# An antibody Fv against a Sphingomonadales monooxygenase

The target was an antibiotic biosynthesis monooxygenase from Sphingomonadales. The site was a largely helical patch of its surface, and the binder was an antibody Fv.

Target sequence: MLIVAGRIETARELVDELFTELRAGIEDSLREDGCRFYSFGMEDRDLGHILTLQIWRDEAALAAHLARPELGAIVGKWQDRFVVHTRLYDAANERMVGEWRDPAHERLIRESRP

Starting heavy and light chains: VH: QVQLQQPGAELVKPGASVKLSCKASGYNLMFLLPNWVKQRPGQGLEWIGNIQFVVRYKHYNEKFKNKATLTVDTSSSTAYMQLSSLTSDDSAVYYCANLQYYFAYWGQGTLVTVSA VL: DIVMTQAAPSVPVTPGESVSISCRSSKSVYDDKNGHQAYWFLQRPGQSPQLLIYRASDRYSGVPDRFSGSGSGTAFTLRISRVEAEDVGVYYCLQTLEYPYTFGAGTKLELK

The two are predicted to dock like this:
């Protein structure tokens, strides 16, 4: 199992555009064979910092993802306007930690969505 | 200003091994996919294989899987191809190339000469 | 393996004329998401190959518009209008739909 985690940095005035473009690819990436988790989060808008966390079944799955033309197009557009600080980790022995499910809480979270 | 830098020539003895280098600059290694291509004198182009820099996932042309070994060193931004058990048939120019059309670029090639 | 066939090993041309170079694949190189995975490269004497056309018909950045690509499925054509002396070299087609990636044998463009 592979974990990609880190930060993407750009100028404050560019961060919302970059974030929107990165988020637009999340649903398609989650449908890829071997994608277990794929997300971008706004860490600090004023600093222009975006976090990423991705979990991939194996090297073949991540390699296929990184070879996607759609992803290459985003990188090509932004490569002289962002800095990417990400690391790749090999991971094993996944265990459930702290999962807590209450139907009332799940309904509350769903109803608070815009 | 994508660049793939290769040494110009290598002179090697039959039966030896050689390790060819391809130093990348000017783009993000995560999306770099170096392809290795053989060209014998006066001959066409032959795809050997490729390797992803970060994931290190590899593909080989079956013809070359017992001849070539692909590796990368992300700290030096360098891709490597080791050719083993060299014969005169291995005398050729070897290119490294990024073939993805957003960053298409070929190195200048390394002339490998296997002298008897 | 997909076989890429360039039937003409060489094509003689007079400067200023137009020329077409053909390539056929042994099976379709079309991908639903990425289009035709067919490329054209030029290798000038003593130089590395350079990309001219990708996705069968898209001109790579900086390539003169006298170069154009066409075709679909299994049959592809590179057309060079108003050939110049700098266009001399060997033209290769490449498929990247499936591993192993495979080149055509090349077509040499020669001035008469």
């Amino acid at each position: 199992m592979l974990i990609v985690a880190g930060r993407i940095e750009t100028a404050r005035e560019l961060v919302d555009e970059l974030f929107t473009e990165l988020r637009a690819g999340i649903e398609d990436s989650l449908r890829e064979d071997g994608c277990r988790f794929y997300s971008f989060g706004m860490e600090d808008r004023d600093l222009g910092h975006i976090l990423t966390l991705q979990i991939w079944r194996d090297e073949a799955a991540l390699a296929a993802h990184l070879a996607r033309p759609e992803l290459g197009a985003i990188v090509g557009k932004w490569q002289d306007r962002f800095v990417v600080h990400t690391r790749l980790y090999d991971a094993a022995n996944e265990r459930m930690v702290g999962e807590w499910r209450d139907p009332a809480h799940e309904r509350l979270i769903r109803e608070s969505r815009p | 200003q994508v660049q793939l830098q290769q040494p110009g020539a290598e002179l090697v003895k039959p039966g030896a091994s050689v390790k060819l280098s391809c130093k990348a600059s000017g783009y993000n290694l995560m999306f770099l996919l170096p392809n290795w291509v053989k060209q014998r004198p006066g001959q066409g182009l032959e795809w050997i294989g490729n390797i992803q820099f970060v994931v290190r996932y590899k593909h080989y042309n079956e013809k070359f899987k017992n001849k070539a070994t692909l590796t990368v060193d992300t700290s030096s931004s360098t891709a490597y191809m080791q050719l083993s058990s060299l014969t005169s048939d291995d005398s050729a120019v070897y290119y490294c190339a990024n073939l993805q059309y957003y960053f298409a670029y070929w190195g200048q090639g390394t002339l490998v000469t296997v002298s008897a | 393996d997909i076989v890429m066939t360039q039937a003409a090993p060489s094509v003689p041309v007079t400067p200023g004329e137009s020329v077409s170079i053909s390539c056929r694949s042994s099976k379709s190189v079309y991908d639903d998401k990425n289009g035709h995975q067919a490329y054209w490269f030029l290798q000038r004497p003593g130089q590395s190959p350079q990309l001219l056309i990708y996705r069968a018909s898209d001109r790579y950045s900086g390539v003169p518009d006298r170069f154009s690509g066409s075709g679909s499925g299994t049959a592809f054509t590179l057309r060079i209008s108003r050939v110049e002396a700098e266009d001399v070299g060997v033209y290769y087609c490449l498929q990247t739909l499936e591993y192993p990636y495979t080149f055509g044998a090349g077509t040499k463009l020669e001035l008469k």

All structures here were predicted and all outcomes computed from their interfaces; nothing was measured. Numbering runs sequentially along each chain, not by an antibody scheme. Binder residues are marked heavy or light, and all others belong to the target. Each trial modified the incumbent, the best design up to that point.

## The helical face from Glu59 to Gly76

Trial 1 combined heavy p.Met30Gln + light p.Asn34Trp. The methionine, in CDR-H1, had rested on Leu66, and the asparagine, in CDR-L1, on Pro69. The variant was predicted to bind less avidly than the starting design, which was retained. It could not be placed reliably, so contacts offered no explanation.

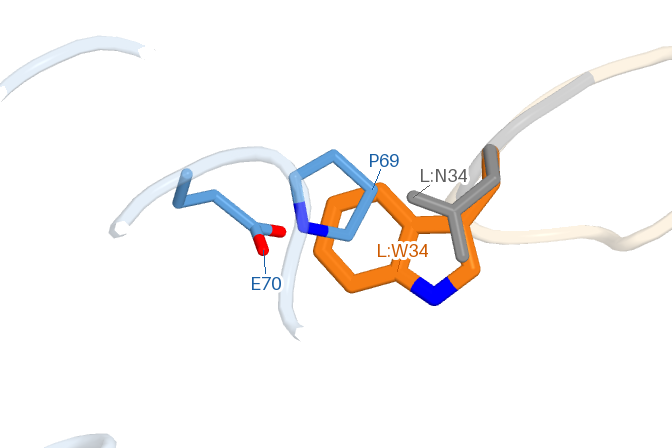
Light p.Asn34Trp near Pro69 and Glu70, overlaid on the earlier pose, with the old side chain gray, the new one orange and target residues blue. Dashes in these pictures mark polar contacts in a single prediction; the description keeps to bonds found in a majority of the models.

Trial 2 made heavy p.Leu33Ile + heavy p.Phe103Trp + light p.Asn34Trp. The leucine had lacked a steady partner, the phenylalanine had lain on Gly76, and the asparagine on Pro69. The variant was expected to roughly equal the incumbent and was not kept. Heavy Ile33 reached Ala67, light Trp34 covered Arg68, Pro69 and Glu70, and heavy Trp103 grazed Gly72 and Gly76. Losses may have offset these gains, since heavy Tyr57 left Glu59 and heavy Tyr102 left Pro69.

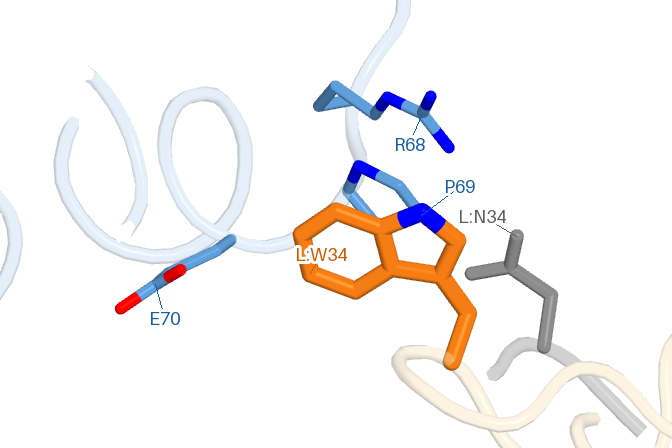
Light p.Asn34Trp with Arg68, Pro69 and Glu70.

Trial 3 introduced heavy p.Val55Ala + heavy p.Tyr57Glu + heavy p.Phe103Glu. In CDR-H2, the valine had touched Glu59 and Leu62, and the tyrosine Glu59, Ala60 and Ala63; the phenylalanine had covered Gly76. Once these were in the sequence, predicted affinity was far lower, and they were dropped. No dependable pose emerged, but removing nonpolar surface and adding negative charge near Glu59 were plausible costs.

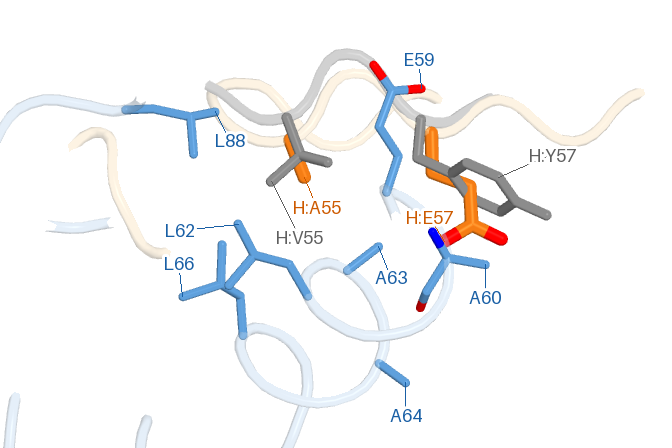
Heavy p.Val55Ala + heavy p.Tyr57Glu, overlaid on the earlier pose, near Glu59, Ala60, Leu62 and Ala63.

Trial 4 tested heavy p.Phe31Tyr + heavy p.Tyr102Asn + light p.Asn34His. The phenylalanine had sat among Leu66, Leu71 and Val75, the tyrosine on Pro69, Gly72 and Ala73, and the asparagine on Pro69. Modelled binding got worse, and the incumbent stood. The pose was uncertain, though a hydroxyl may have suited the greasy patch around Leu71 poorly.

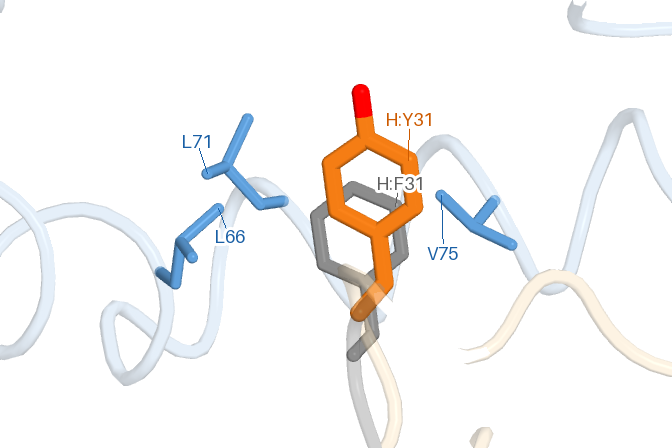
Heavy p.Phe31Tyr with Leu66, Leu71 and Val75.

## CDR-H1 and CDR-H3

Trial 5 joined heavy p.Met30Gln + heavy p.Gln100His + heavy p.Phe103Trp + light p.Asn34Trp. Heavy Gln100 had only brushed Leu66 and Ala67, while the other three had touched Leu66, Gly76 and Pro69, respectively. Binding was expected to be stronger than the incumbent's, and all four substitutions were carried forward.

Heavy Gln30 hydrogen-bonded to the backbone of Val84, in a strand, and the unchanged heavy Asn28 gained bonds to the backbones of Phe82 and Val84. Heavy His100 lay on Gly72, heavy Trp103 on Val75 and Gly76, and light Trp34 across Arg68 to Glu70. Amides pair well with exposed backbone, and glycines leave room for rings against a helix, so both probably helped. No single substitution earned the credit, and three had already appeared in trials that brought no gain.

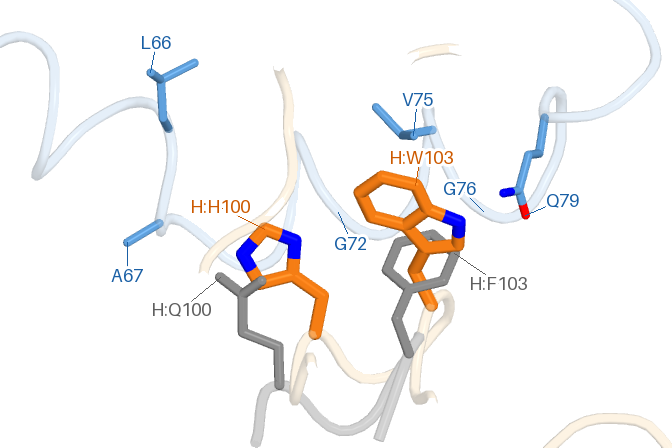
Heavy p.Phe103Trp + heavy p.Gln100His with Ala67, Gly72, Val75 and Gly76.

Trial 6 made heavy p.Tyr27Thr + heavy p.Tyr102Asn. The first tyrosine had skimmed Gln79, and the second had rested on Gly72 and Ala73. The variant was predicted to bind far more avidly and became the incumbent. Heavy Thr27 hydrogen-bonded to Asp80, and heavy Asn102 met Gly76. Elsewhere, heavy Gln1 bonded to Gln79, heavy His100 bonded to the Ala67 backbone, and light Lys33 reached Asp28. Shedding two bulky rings may have let the loops settle closer. Heavy Asn102 had also been in trial 4, so it was no guarantee of improvement.

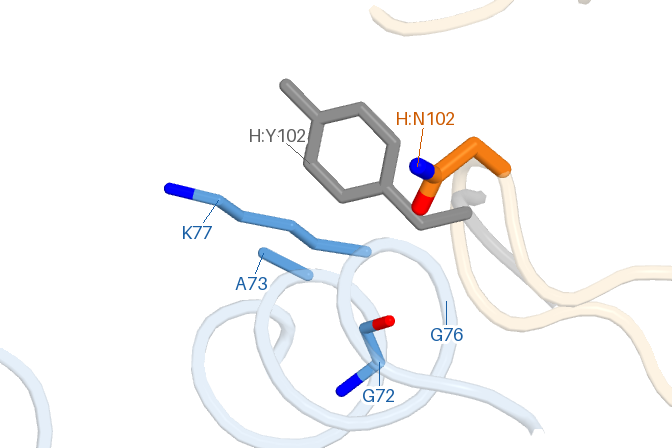
Heavy p.Tyr102Asn with Gly72, Ala73, Gly76 and Lys77.

## The flanks at Glu59 and Phe82

Trial 7 combined heavy p.Thr27Asp + heavy p.Phe31Trp + heavy p.Val54Leu + heavy p.Val55Tyr. The threonine had bonded to Asp80, and the phenylalanine had contacted Leu66, Leu71, Val75 and Val84. Heavy Val54 had grazed Leu88, and heavy Val55 had met Glu59 and Leu62. The variant was expected to fall far short of the incumbent and was discarded. Without a trustworthy pose, repulsion from Asp80 and crowding by three larger side chains remained guesses.

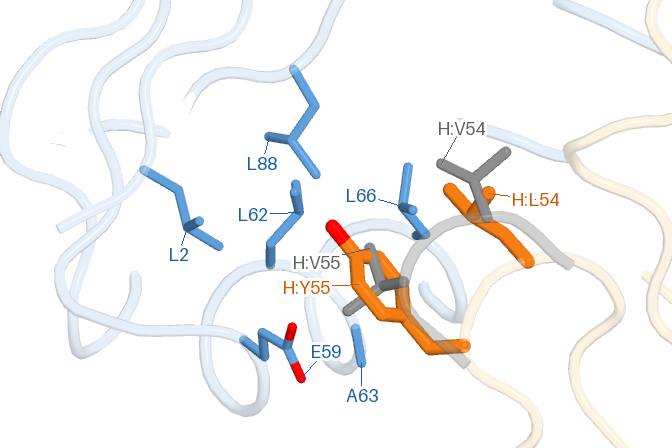
Heavy p.Val55Tyr + heavy p.Val54Leu with Glu59, Leu62, Leu66 and Leu88.

Trial 8 tested heavy p.Asn28Lys + heavy p.Tyr57Ser + heavy p.Asn102Leu + heavy p.Tyr105Val. In that order, the old residues had bonded to the Phe82 and Val84 backbones; covered Glu59, Ala60 and Ala63; touched Gly76; and brushed Gln79. With these in place, computed affinity was far lower, and the incumbent stayed. The model gave no firm placement, although losing the backbone-binding amide was one possible cause.

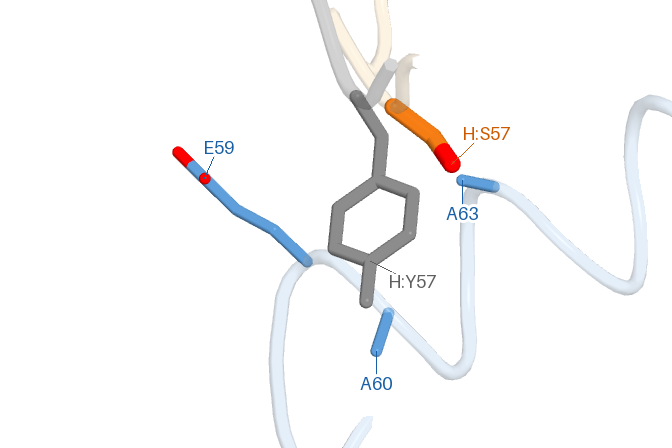
Heavy p.Tyr57Ser, overlaid on the earlier pose, with Glu59, Ala60 and Ala63.

Trial 9 paired heavy p.Asn28Arg + heavy p.Tyr101Leu. The asparagine had held the Phe82 and Val84 backbones, and the tyrosine had leaned on Pro69. Predicted binding got much worse, and neither was kept. Heavy Leu101 still touched Pro69, but heavy Arg28 lay along Val75, Gln79 and Phe82 and bonded to the Gln79 backbone instead. Heavy Gln30 also lost its bond to Val84. Arginine was probably too long to reproduce the asparagine's pairing.

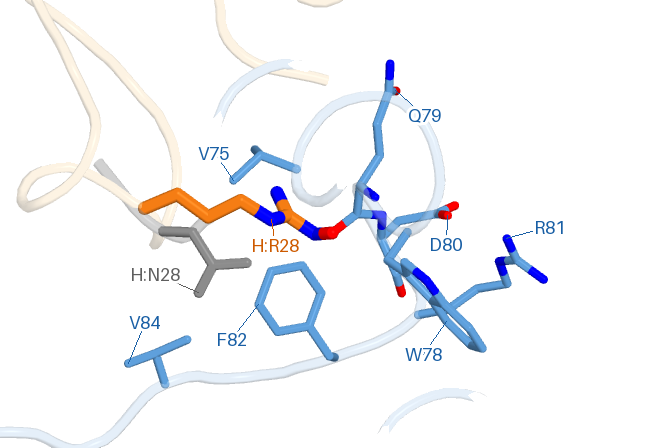
Heavy p.Asn28Arg with Val75, Gln79, Phe82 and Val84.

## Around Leu66 and Pro69

Trial 10 introduced heavy p.Leu33Ile + heavy p.Gln52Pro + heavy p.Tyr101Met, replacing residues that had touched Ala67, Leu66 and Pro69, respectively. Binding was expected to be stronger, and this variant became the incumbent. Heavy Ile33 contacted Leu66 and Ala67, heavy Pro52 met Ala63, and heavy Met101 spread over Pro69, Gly72 and Ala73. Light Gln37 also reached Pro69. Together, the closer nonpolar fit apparently outweighed the loss of the bonds from heavy Gln1 to Gln79 and heavy Thr27 to Asp80, and of heavy Phe31's contact with Leu66.

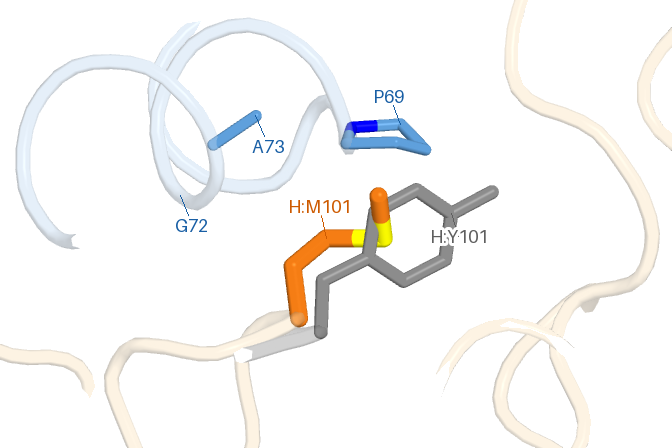
Heavy p.Tyr101Met with Pro69, Gly72 and Ala73.

Trial 11 made heavy p.Val55Ile + heavy p.Arg56Gly. The valine had contacted Glu59, Leu62, Ala63 and Leu66, while the arginine had no lasting partner. The variant was predicted to bind about as well as the incumbent, which was retained. Heavy Ile55 touched the same residues and heavy Gly56 stayed unengaged, so the interface presumably changed little.

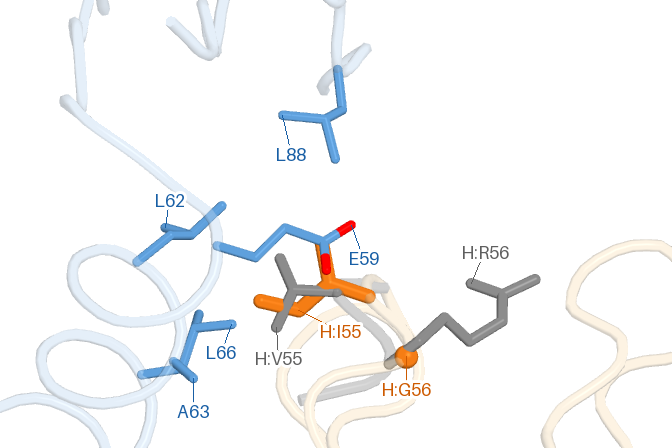
Heavy p.Val55Ile + heavy p.Arg56Gly with Glu59, Leu62, Ala63 and Leu66.

Trial 12 combined heavy p.Gln30Glu + heavy p.His100Phe + heavy p.Met101Phe + light p.Gln37Leu. Heavy Gln30 had bonded to Thr86 and the Val84 backbone, and the histidine to the backbones of Ala67, Arg68 and Gly72. The methionine had covered Pro69, Gly72 and Ala73, and light Gln37 had touched Pro69. The variant was expected to fall well short of the incumbent and was set aside. All four new residues still touched the target, but none formed hydrogen bonds. A likely reason was that neither phenylalanine nor charged glutamate can donate one to a backbone carbonyl.

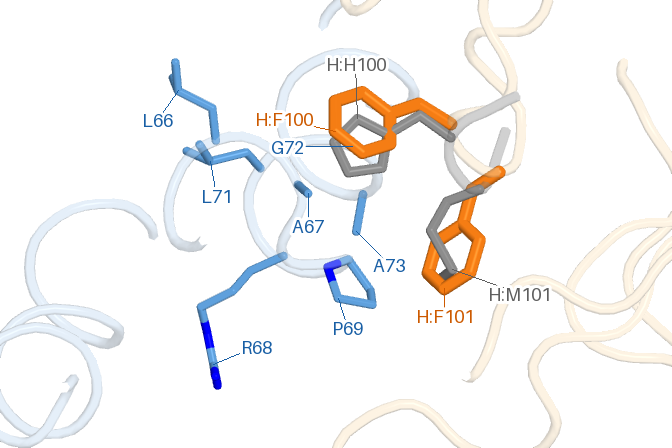
Heavy p.His100Phe + heavy p.Met101Phe with Ala67, Arg68, Pro69, Gly72 and Ala73.

## Between Leu71 and Val84

Trial 13 paired heavy p.Asn28Asp + heavy p.Phe31Asn. The asparagine had bonded to Gln79 and the Phe82 and Val84 backbones, and the phenylalanine had nestled against Leu71, Val75 and Val84. Once both were replaced, predicted affinity was far lower, and the incumbent held. Heavy Asp28 touched Val75, Phe82 and Val84 without hydrogen bonds, heavy Asn31 reached only Leu66, and heavy Gln30 lost its Val84 bond. The missing donor and missing ring could each have contributed.

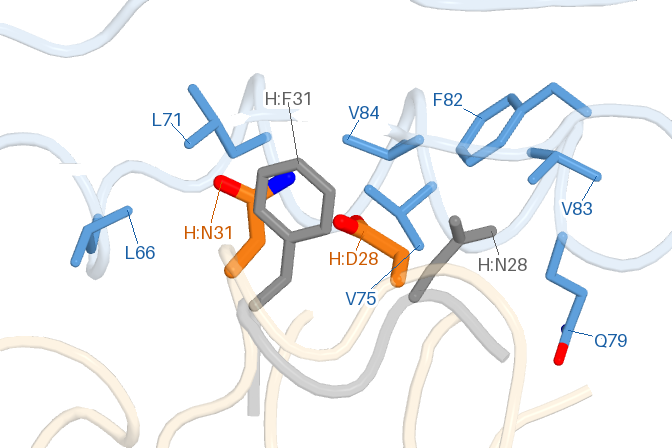
Heavy p.Asn28Asp + heavy p.Phe31Asn with Leu71, Val75, Phe82 and Val84.

Trial 14 tested heavy p.Phe31Asn + heavy p.Ile33Phe. The phenylalanine had contacted Leu71, Val75 and Val84, and the isoleucine Leu66 and Ala67. Modelled binding got much worse, and the pair was dropped. Heavy Asn31 kept only Val75, while heavy Phe33 retained both partners. Despite some new packing elsewhere, heavy Gln30 lost its bond to Val84 and heavy His100 its hold on Ala67. Moving the bulk along the loop probably underfilled the nonpolar patch and displaced its neighbours.

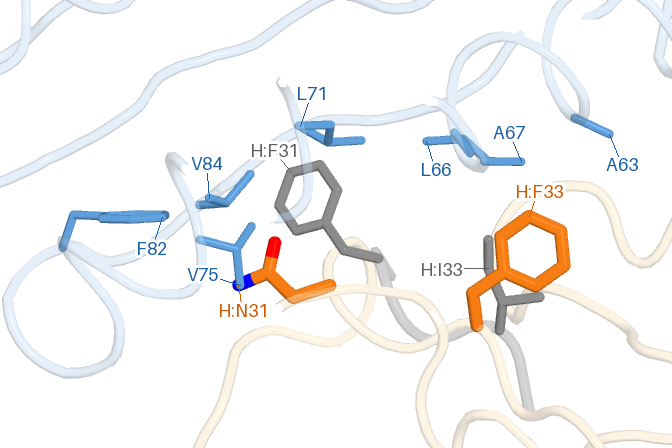
Heavy p.Phe31Asn + heavy p.Ile33Phe with Leu66, Ala67, Leu71, Val75 and Val84.

## The whole interface

The best design came from trial 10 and included the substitutions of trials 5 and 6. It was predicted to bind far better than the start, with a confidently modelled interface.

Final heavy and light chains: VH: QVQLQQPGAELVKPGASVKLSCKASGTNLQFLIPNWVKQRPGQGLEWIGNIPFVVRYKHYNEKFKNKATLTVDTSSSTAYMQLSSLTSDDSAVYYCANLHMNWAYWGQGTLVTVSA VL: DIVMTQAAPSVPVTPGESVSISCRSSKSVYDDKWGHQAYWFLQRPGQSPQLLIYRASDRYSGVPDRFSGSGSGTAFTLRISRVEAEDVGVYYCLQTLEYPYTFGAGTKLELK

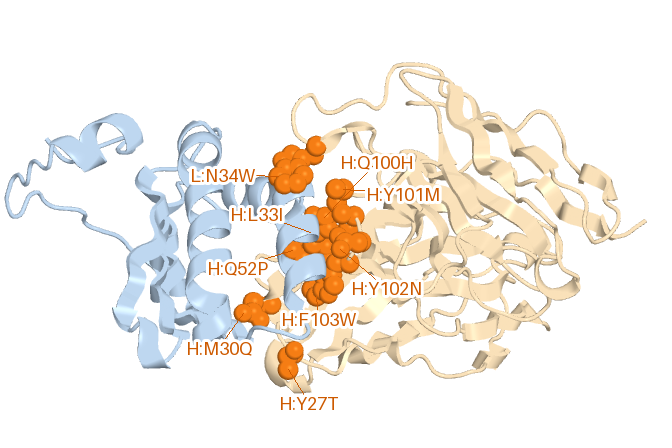
The final complex, with the target pale blue, the binder pale orange and side chains that differ from the start as orange spheres.

The predictions favored hydrogen bonds to the target's backbone around a nonpolar centre. That meant neutral amides at heavy 28 and 30 facing Phe82 to Thr86, histidine at heavy 100 facing Ala67 to Gly72, and phenylalanine at heavy 31 against Leu71, Val75 and Val84. Around these, they favored compact nonpolar residues at heavy 33, 52 and 55, small polar ones at heavy 27 and 102, flexible methionine at heavy 101, and aromatic rings at heavy 57, heavy 103 and light 34.

They disfavored combinations that put charge at heavy 28, acids at heavy 27, 30, 57 or 103, or replacements at heavy Phe31 or heavy His100. Every trial changed several residues, so each single-position preference remained an inference.